# Tuning a minibinder against an archaeal thymidylate kinase

The target is a probable thymidylate kinase from Archaea.

Target sequence: MRGKLITLEGIDGSGKSTVAKKLQENSELRVFEPVFTREPTRGTLTGNAVENAIQSDTDQLAELFLFTADHAEHLAKLVKPALEDGKTVISDRYSDSRYAYQGITLKNRLDNPLEWVRDLHRGWTVIPDLTFLFDIEPEIAVKRCGKRGEQTKFEKIEFLRGVRELFLGLAAEEPERFVIVDASGSPEDVEKAVVQKILDFVQRIE

Starting binder: DEELRDLQEEFRDLLAQANPEQREEFIELRQIAANELLNQVREIRAAGGADVEERIRRAYIRRFSQLVDRMERRLDQ

Predicted complex (target, then binder):
């Protein structure tokens, strides 16, 4: 009986990380001993390479391949073994983040970057069983994040709007896999809804 | 929580010793124990009172210790 892969996705500033932390502390979820992880991975060879690349003037296509290498290592060393042990895996960001973000950053490098990046994953990745998309207006998200890097507020809002549109498109293509969460609501209500959906999903024997 | 972490590691070690049929049995037993423990956690929270979180922790440790003990006995046969 293979475990279930659950992923948390959303633009920066959506409150996803706060909810992810609350999930780790939830006593009802803890009963199932879920493995909490993230992408990029932390404290690994490949995850460190990604972190360094993000903070450098690294070519955007090179960044994609570093993210993808980290994904391959993450699957081999943590995700697949945990699923084979029948464990639930909850990942803070996964392949949908790569599709949405690189679908925008590679817009001037590839003719259809979203589909190109999805094709790159075909045949070897693990498809999530359930994905929570923490949806929020980019203007609110930018306000929560504050200013980061050299981008203006206008450029950051437009970037995140593009990423949000791609996430919503992915969700529309797979409505059975995605649960869209209104992330502008209270964090407590958002956490409660997410926890209940996870519990309903993982309690099934079979 | 060091006690819980030790139990999780012990479950994993015992699972690695199991043949394929025992492995499926142990994963199913863990699922059943988890479902029963969830009901117990909800009962503890509904009743309220002092030290709710510590009572939940102890219920967790007791339930999974019993699971590990059962797995050990199964492997010794």
């Amino acid at each position: 009986m293979r475990g279930k892969l659950i992923t948390l996705e959303g633009i920066d500033g959506s409150g996803k990380s706060t909810v992810a932390k609350k999930l780790q502390e939830n006593s009802e979820l803890r009963v199932f001993e879920p493995v909490f992880t993230r992408e990029p991975t932390r404290g690994t060879l490949t995850g460190n390479a990604v972190e360094n690349a993000i903070q450098s003037d690294t070519d955007q296509l090179a960044e994609l391949f570093l993210f993808t290498a980290d994904h391959a290592e993450h699957l081999a060393k943590l995700v697949k073994p945990a699923l084979e042990d029948g464990k639930t895996v909850i990942s803070d960001r996964y392949s949908d983040s790569r599709y949405a973000y690189q679908g925008i950053t590679l817009k001037n490098r590839l003719d259809n970057p979203l589909e190109w990046v999805r094709d790159l994953h075909r045949g070897w990745t693990v498809i999530p069983d359930l994905t929570f998309l923490f949806d929020i207006e980019p203007e609110i998200a930018v306000k929560r994040c504050g200013k980061r890097g050299e981008q203006t507020k206008f450029e950051k809002i437009e970037f995140l709007r593009g990423v949000r549109e791609l996430f919503l498109g992915l969700a529309a293509e797979e409505p059975e896999r995605f649960v869209i969460v209104d992330a502008s609501g209270s964090p407590e209500d958002v956490e409660k809804a997410v926890v209940q959906k996870i519990l309903d999903f993982v309690q099934r024997i079979e | 929580d060091e006690e819980l972490r030790d139990l999780q590691e012990e479950f994993r070690d015992l699972l690695a010793q199991a043949n394929p049929e025992q492995r499926e049995e142990f994963i199913e037993l863990r699922q059943i124990a988890a479902n029963e423990l969830l009901n117990q956690v909800r009962e503890i929270r509904a009743a309220g009172g002092a030290d709710v979180e510590e009572r939940i922790r102890r219920a967790y440790i007791r339930r999974f210790s019993q699971l590990v003990d059962r797995m050990e006995r199964r492997l010794d046969q």

Every structure and binding change here is a model's prediction, not a measurement.

## The binder's second and third helices

Is Arg30Tyr with Tyr60Arg an upgrade? No, it is a large predicted downgrade. In the starting design, our baseline, binder Arg30 hydrogen-bonds to the backbone of target Asp85 and Gly86, while Tyr60 rests on target Arg30 and Val31. The variant has no reliable placement on the target, and either change could be responsible.

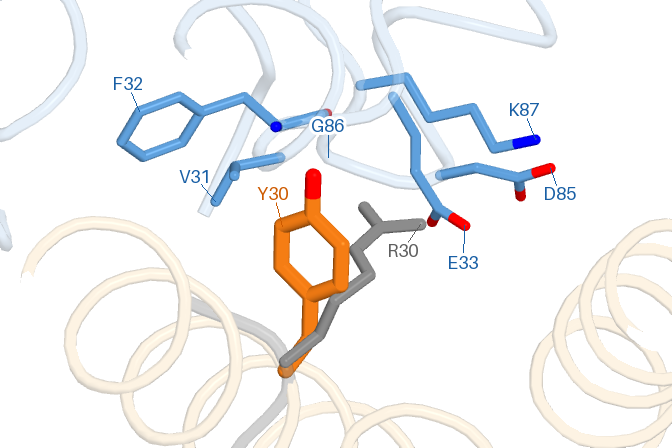
Arg30Tyr laid onto the baseline's pose near target Asp85, Gly86 and Lys87, with the old side chain gray, the new one orange and target residues blue. Throughout, dashed lines are the polar contacts of just the one model drawn; the text follows the consensus of the predictions, so the two can differ.

Does Arg57Lys loosen the binder's hold? No, the modelled hold is about the same, so the baseline stays. Neither side chain makes a lasting target contact from this spot on helix 3, and the positive charge is conserved.

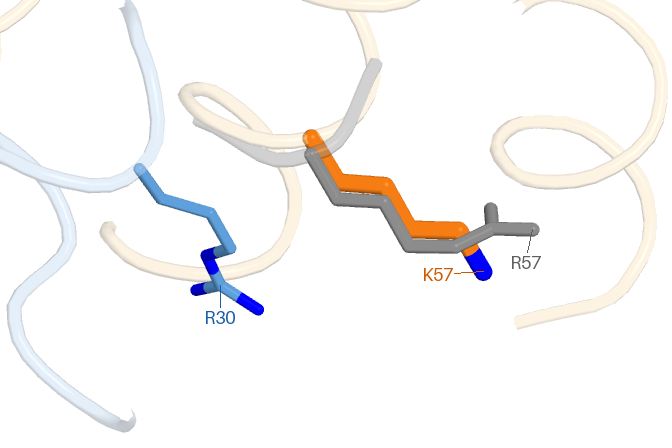
Arg57Lys, shown with target Arg30.

Would you expect Gln40Glu with Ile56Met to help the binder engage? Yes, it should help, and both changes enter the baseline. Position 40 stays clear of the target, but flexible Met56 settles against target Ser27, which isoleucine only grazed. Binder Arg45 also gains a salt bridge to target Glu28. Both contacts may contribute, and neither change can claim sole credit.

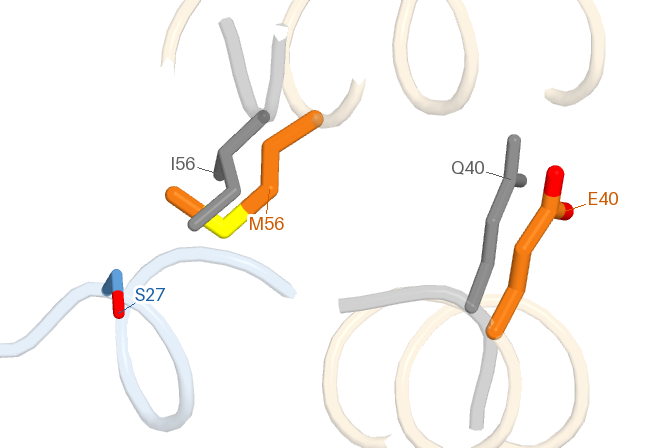
Ile56Met and Gln40Glu, shown with target Ser27.

Is binding preserved in the Arg30Ser variant? No, predicted binding falls sharply. In this baseline, binder Arg30 reaches from helix 2 to form a salt bridge with target Glu33. Serine is short and neutral, and the model finds no convincing pose with it. Arginine's reach and charge seem valuable, even near the target's positive Lys87.

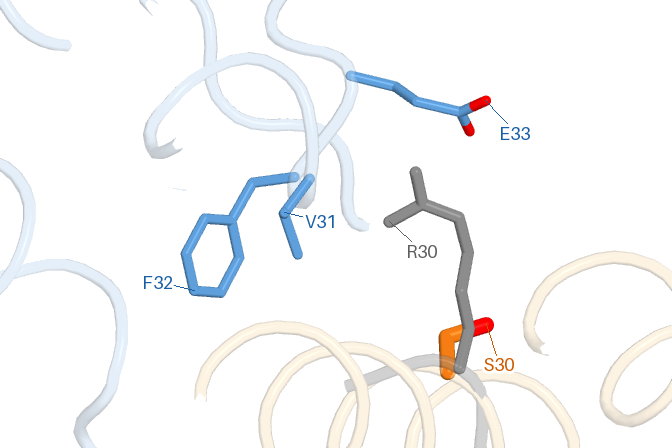
Arg30Ser laid onto the baseline's pose beside target Val31, Phe32 and Glu33.

## Around the target's Lys87 and Glu33

Is the effect of Arg12Tyr on affinity positive, negative or null? Positive, by prediction, and it joins the baseline. Arg12, on helix 1, has no stable partner here, whereas tyrosine lies against target Asp85 and Lys87. A neutral ring probably suits the lysine better than another positive charge does. The gain comes despite binder Tyr60 losing contact with target Arg30, and Phe64 with target Glu33.

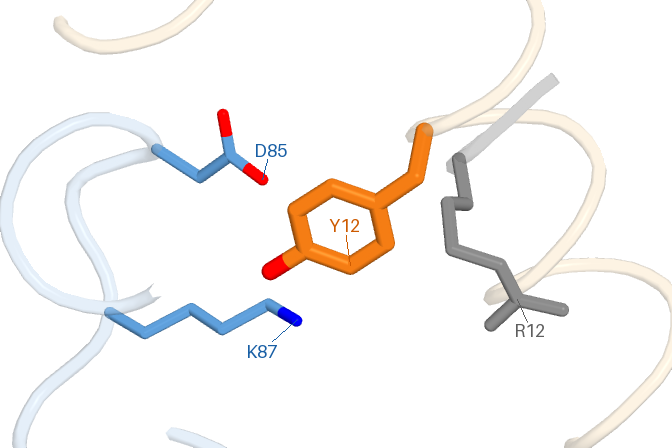
Arg12Tyr beside target Asp85 and Lys87.

Is Arg30Asn with Met56Leu an upgrade? No, it is a steep computed downgrade. Binder Asn30 just brushes target Glu33, losing the salt bridge, and Leu56 gives up methionine's faint contact with target Ser27. Given the serine result, losing arginine is the likelier cause.

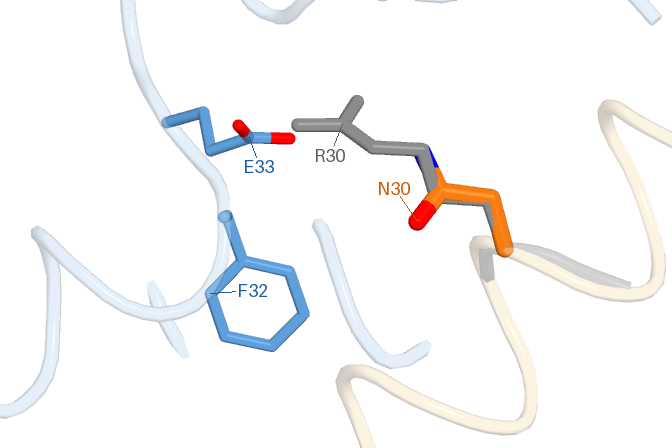
Arg30Asn beside target Phe32 and Glu33.

Does Gln8Lys weaken the hold? Yes, the predicted hold is reduced, and glutamine stays. On helix 1, Gln8 touches and hydrogen-bonds to target Glu33. Lysine keeps touching it and makes a salt bridge instead, which looks attractive, so the contacts don't explain the loss.

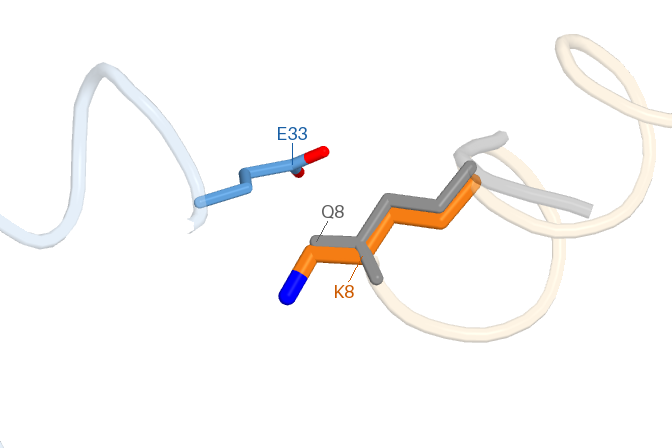
Gln8Lys beside target Glu33.

## The target's Val31, Phe32 and chain ends

Should Val41Ile help engagement? No, modelled engagement seems unaffected, and the baseline keeps valine. From helix 2, Val41 skims target Glu28 and Val31, while isoleucine skims only Val31. The extra carbon apparently finds little to fill.

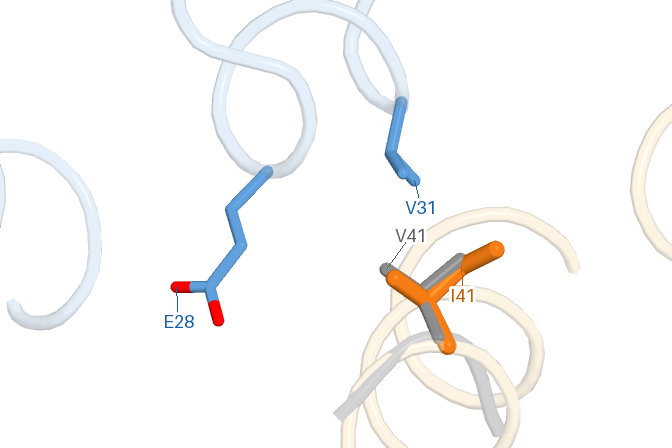
Val41Ile near target Glu28 and Val31.

Does binding survive Gln31Glu with Glu36Asn? Poorly: predicted binding is greatly reduced. Binder Gln31 nestles against target Met1 and Ile205 and hydrogen-bonds to the backbone of Val202. Glutamate, which cannot donate that bond, pairs with target Arg204 instead. Binder Leu15 and Ile27 also lose target Asp85, and Asn35 loses its bond to the target's Gln203 backbone. Position 36 makes no consistent contact either way, so suspicion falls on Glu31, though it isn't tested alone.

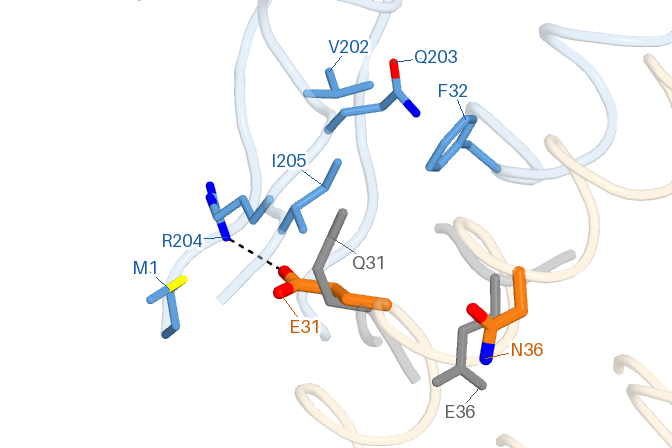
Gln31Glu and Glu36Asn, shown with target Met1, Val202, Arg204 and Ile205.

What does Tyr60Trp do to affinity? The computed effect is essentially null, so tyrosine remains. On helix 3, Tyr60 contacts target Val31 and Glu33 and hydrogen-bonds to the latter. Tryptophan drops that bond but also covers target Arg30, perhaps an even trade.

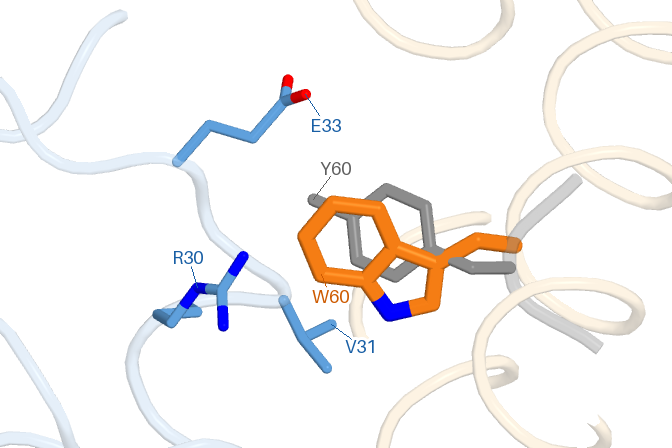
Tyr60Trp beside target Arg30, Val31 and Glu33.

Is Ala34Leu with Phe64Trp an upgrade? Yes, a predicted upgrade, and the pair is carried forward. Leu34 offers target Phe32 more hydrophobic surface than alanine did, and Trp64 leans on target Glu33, which phenylalanine hardly reached. Binder Tyr12 takes over from Gln8 in touching and hydrogen-bonding to Glu33, while binder Arg30 gains a bond to the target's Phe32 backbone. A snugger fit is plausible, but the two changes can't be separated.

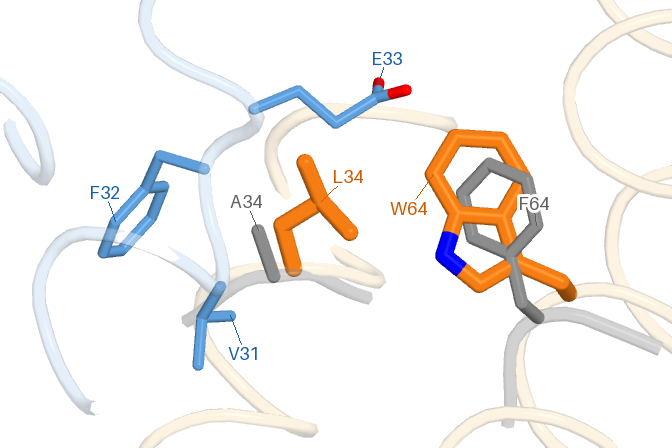
Ala34Leu and Phe64Trp beside target Val31, Phe32 and Glu33.

## From the target's Asp85 across the interface

Does Leu15His with Leu34Thr reduce the hold? Yes, the modelled hold is much weaker. Binder Leu15 sits against target Asp85, but histidine makes only glancing contact there, and binder Arg23 loses its links to target Glu84 and Asp85. Thr34 still meets target Phe32, with a smaller, more polar side chain. Either lost leucine could matter.

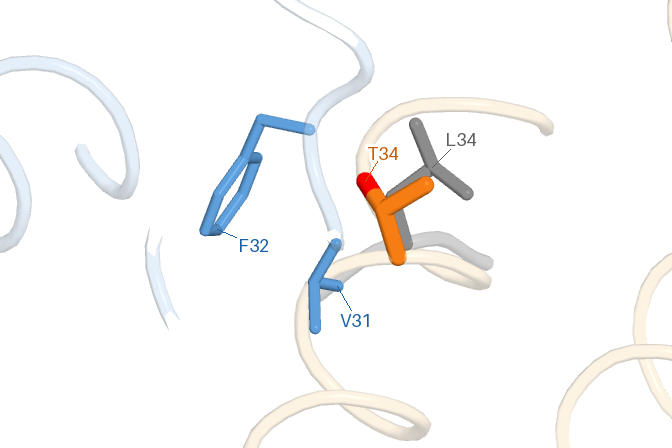
Leu34Thr beside target Val31 and Phe32.

Would you expect Tyr12Phe with Arg42Asn to help? No, it should hinder engagement severely, and no dependable pose emerges. Phenylalanine lacks the hydroxyl that lets Tyr12 bond to target Glu33, and asparagine cannot replace Arg42's salt bridge to target Glu28. With two polar links removed together, the blame can't be assigned.

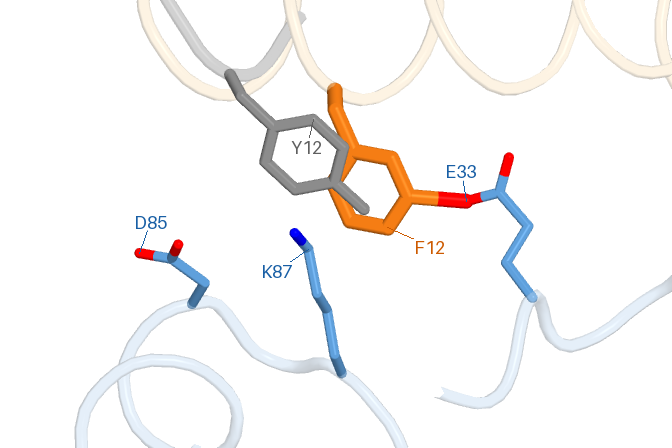
Tyr12Phe near target Glu33, Asp85 and Lys87.

Is binding preserved with Ile32Leu? Yes, it is predicted to be essentially unchanged, and isoleucine stays. On helix 2, leucine meets target Ile205 more fully than isoleucine does, but that added contact brings no evident benefit.

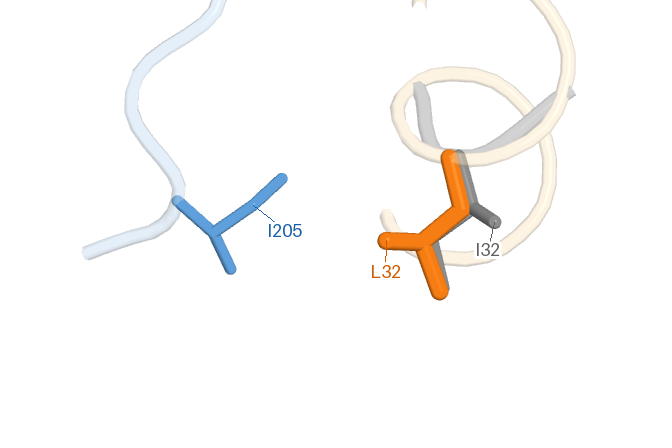
Ile32Leu beside target Ile205.

Is the effect of Tyr12Arg positive, negative or null? Negative for predicted affinity, so tyrosine stays. Arginine gives up the contacts with target Glu33, Asp85 and Lys87 and brings a positive charge close to that lysine. Binder Gln8 returns to Glu33, apparently without making up the difference.

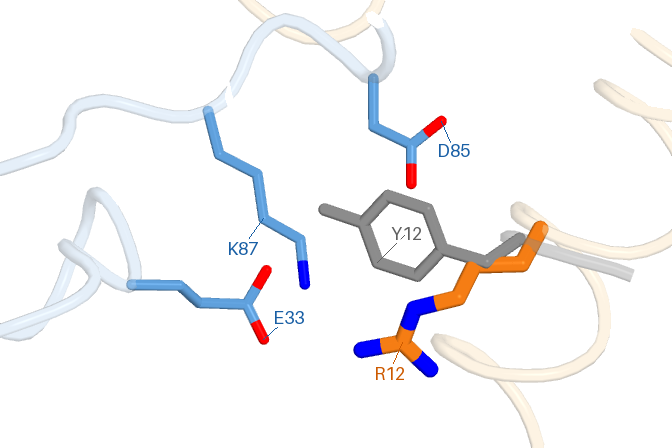
Tyr12Arg near target Glu33, Asp85 and Lys87.

Is Tyr60His with Trp64Gln an upgrade? No, it is a computed downgrade. His60 keeps target Val31 and adds a hydrogen bond to target Glu33, but Gln64 scarcely reaches Glu33. Binder Tyr12 again yields that glutamate to Gln8, and binder Arg30 loses its bond to the target's Gly86 backbone. The large tryptophan may support this arrangement, though the pair doesn't prove it.

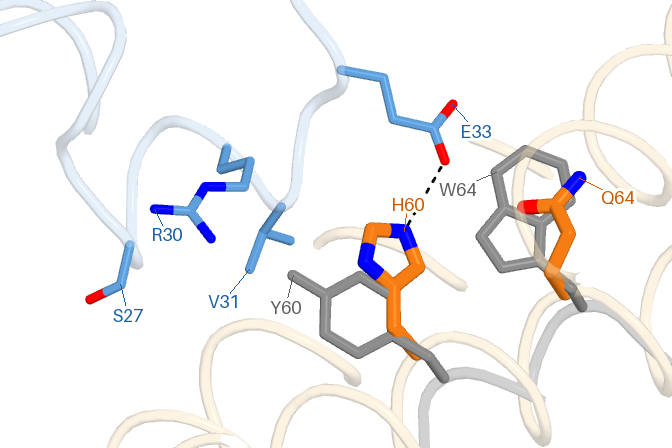
Tyr60His and Trp64Gln, shown with target Arg30, Val31 and Glu33.

## The whole interface

The best design carries Arg12Tyr, Ala34Leu, Gln40Glu, Ile56Met and Phe64Trp. It is predicted to bind far better than the start, with a confidently modelled interface.

Final binder: DEELRDLQEEFYDLLAQANPEQREEFIELRQIALNELLNEVREIRAAGGADVEERMRRAYIRRWSQLVDRMERRLDQ

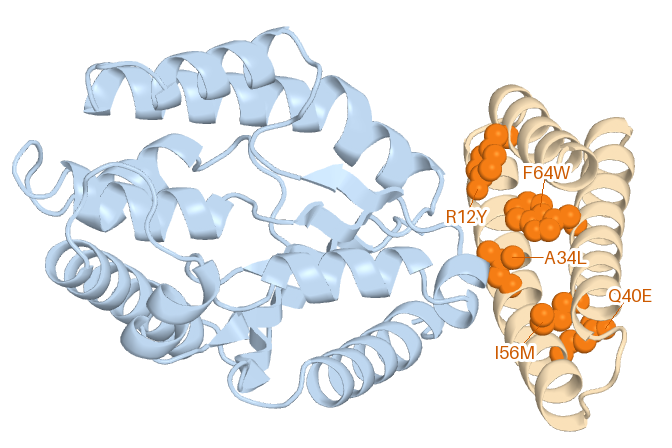
The final complex, with the target pale blue, the binder pale orange and side chains that differ from the start as orange spheres.

The predictions most clearly favor two binder residues, each tested alone. Arg30 supplies a long, positive side chain for target Glu33 and the nearby backbone. Tyr12 supplies a neutral ring for target Asp85 and Lys87, plus a hydroxyl for Glu33.

With less direct evidence, they favor leucines at binder positions 34, 37 and 38 over target Val31 and Phe32, Leu15 against Asp85, and large aromatics at 60 and 64 by Val31 and Glu33. Around these, binder Gln31 donates a hydrogen bond to the target's Val202 backbone, and Arg23 and Arg42 pair with target Asp85 and Glu28. Conservative swaps at binder positions 32, 41 and 57 make little predicted difference.

The predictions argue against a short side chain at binder position 30, arginine at 12 and lysine at 8. More tentatively, they disfavor glutamate at 31 and polar replacements for Leu15, Leu34 or Trp64. A new salt bridge is not enough by itself: both Lys8 and Glu31 form one in variants predicted to bind worse.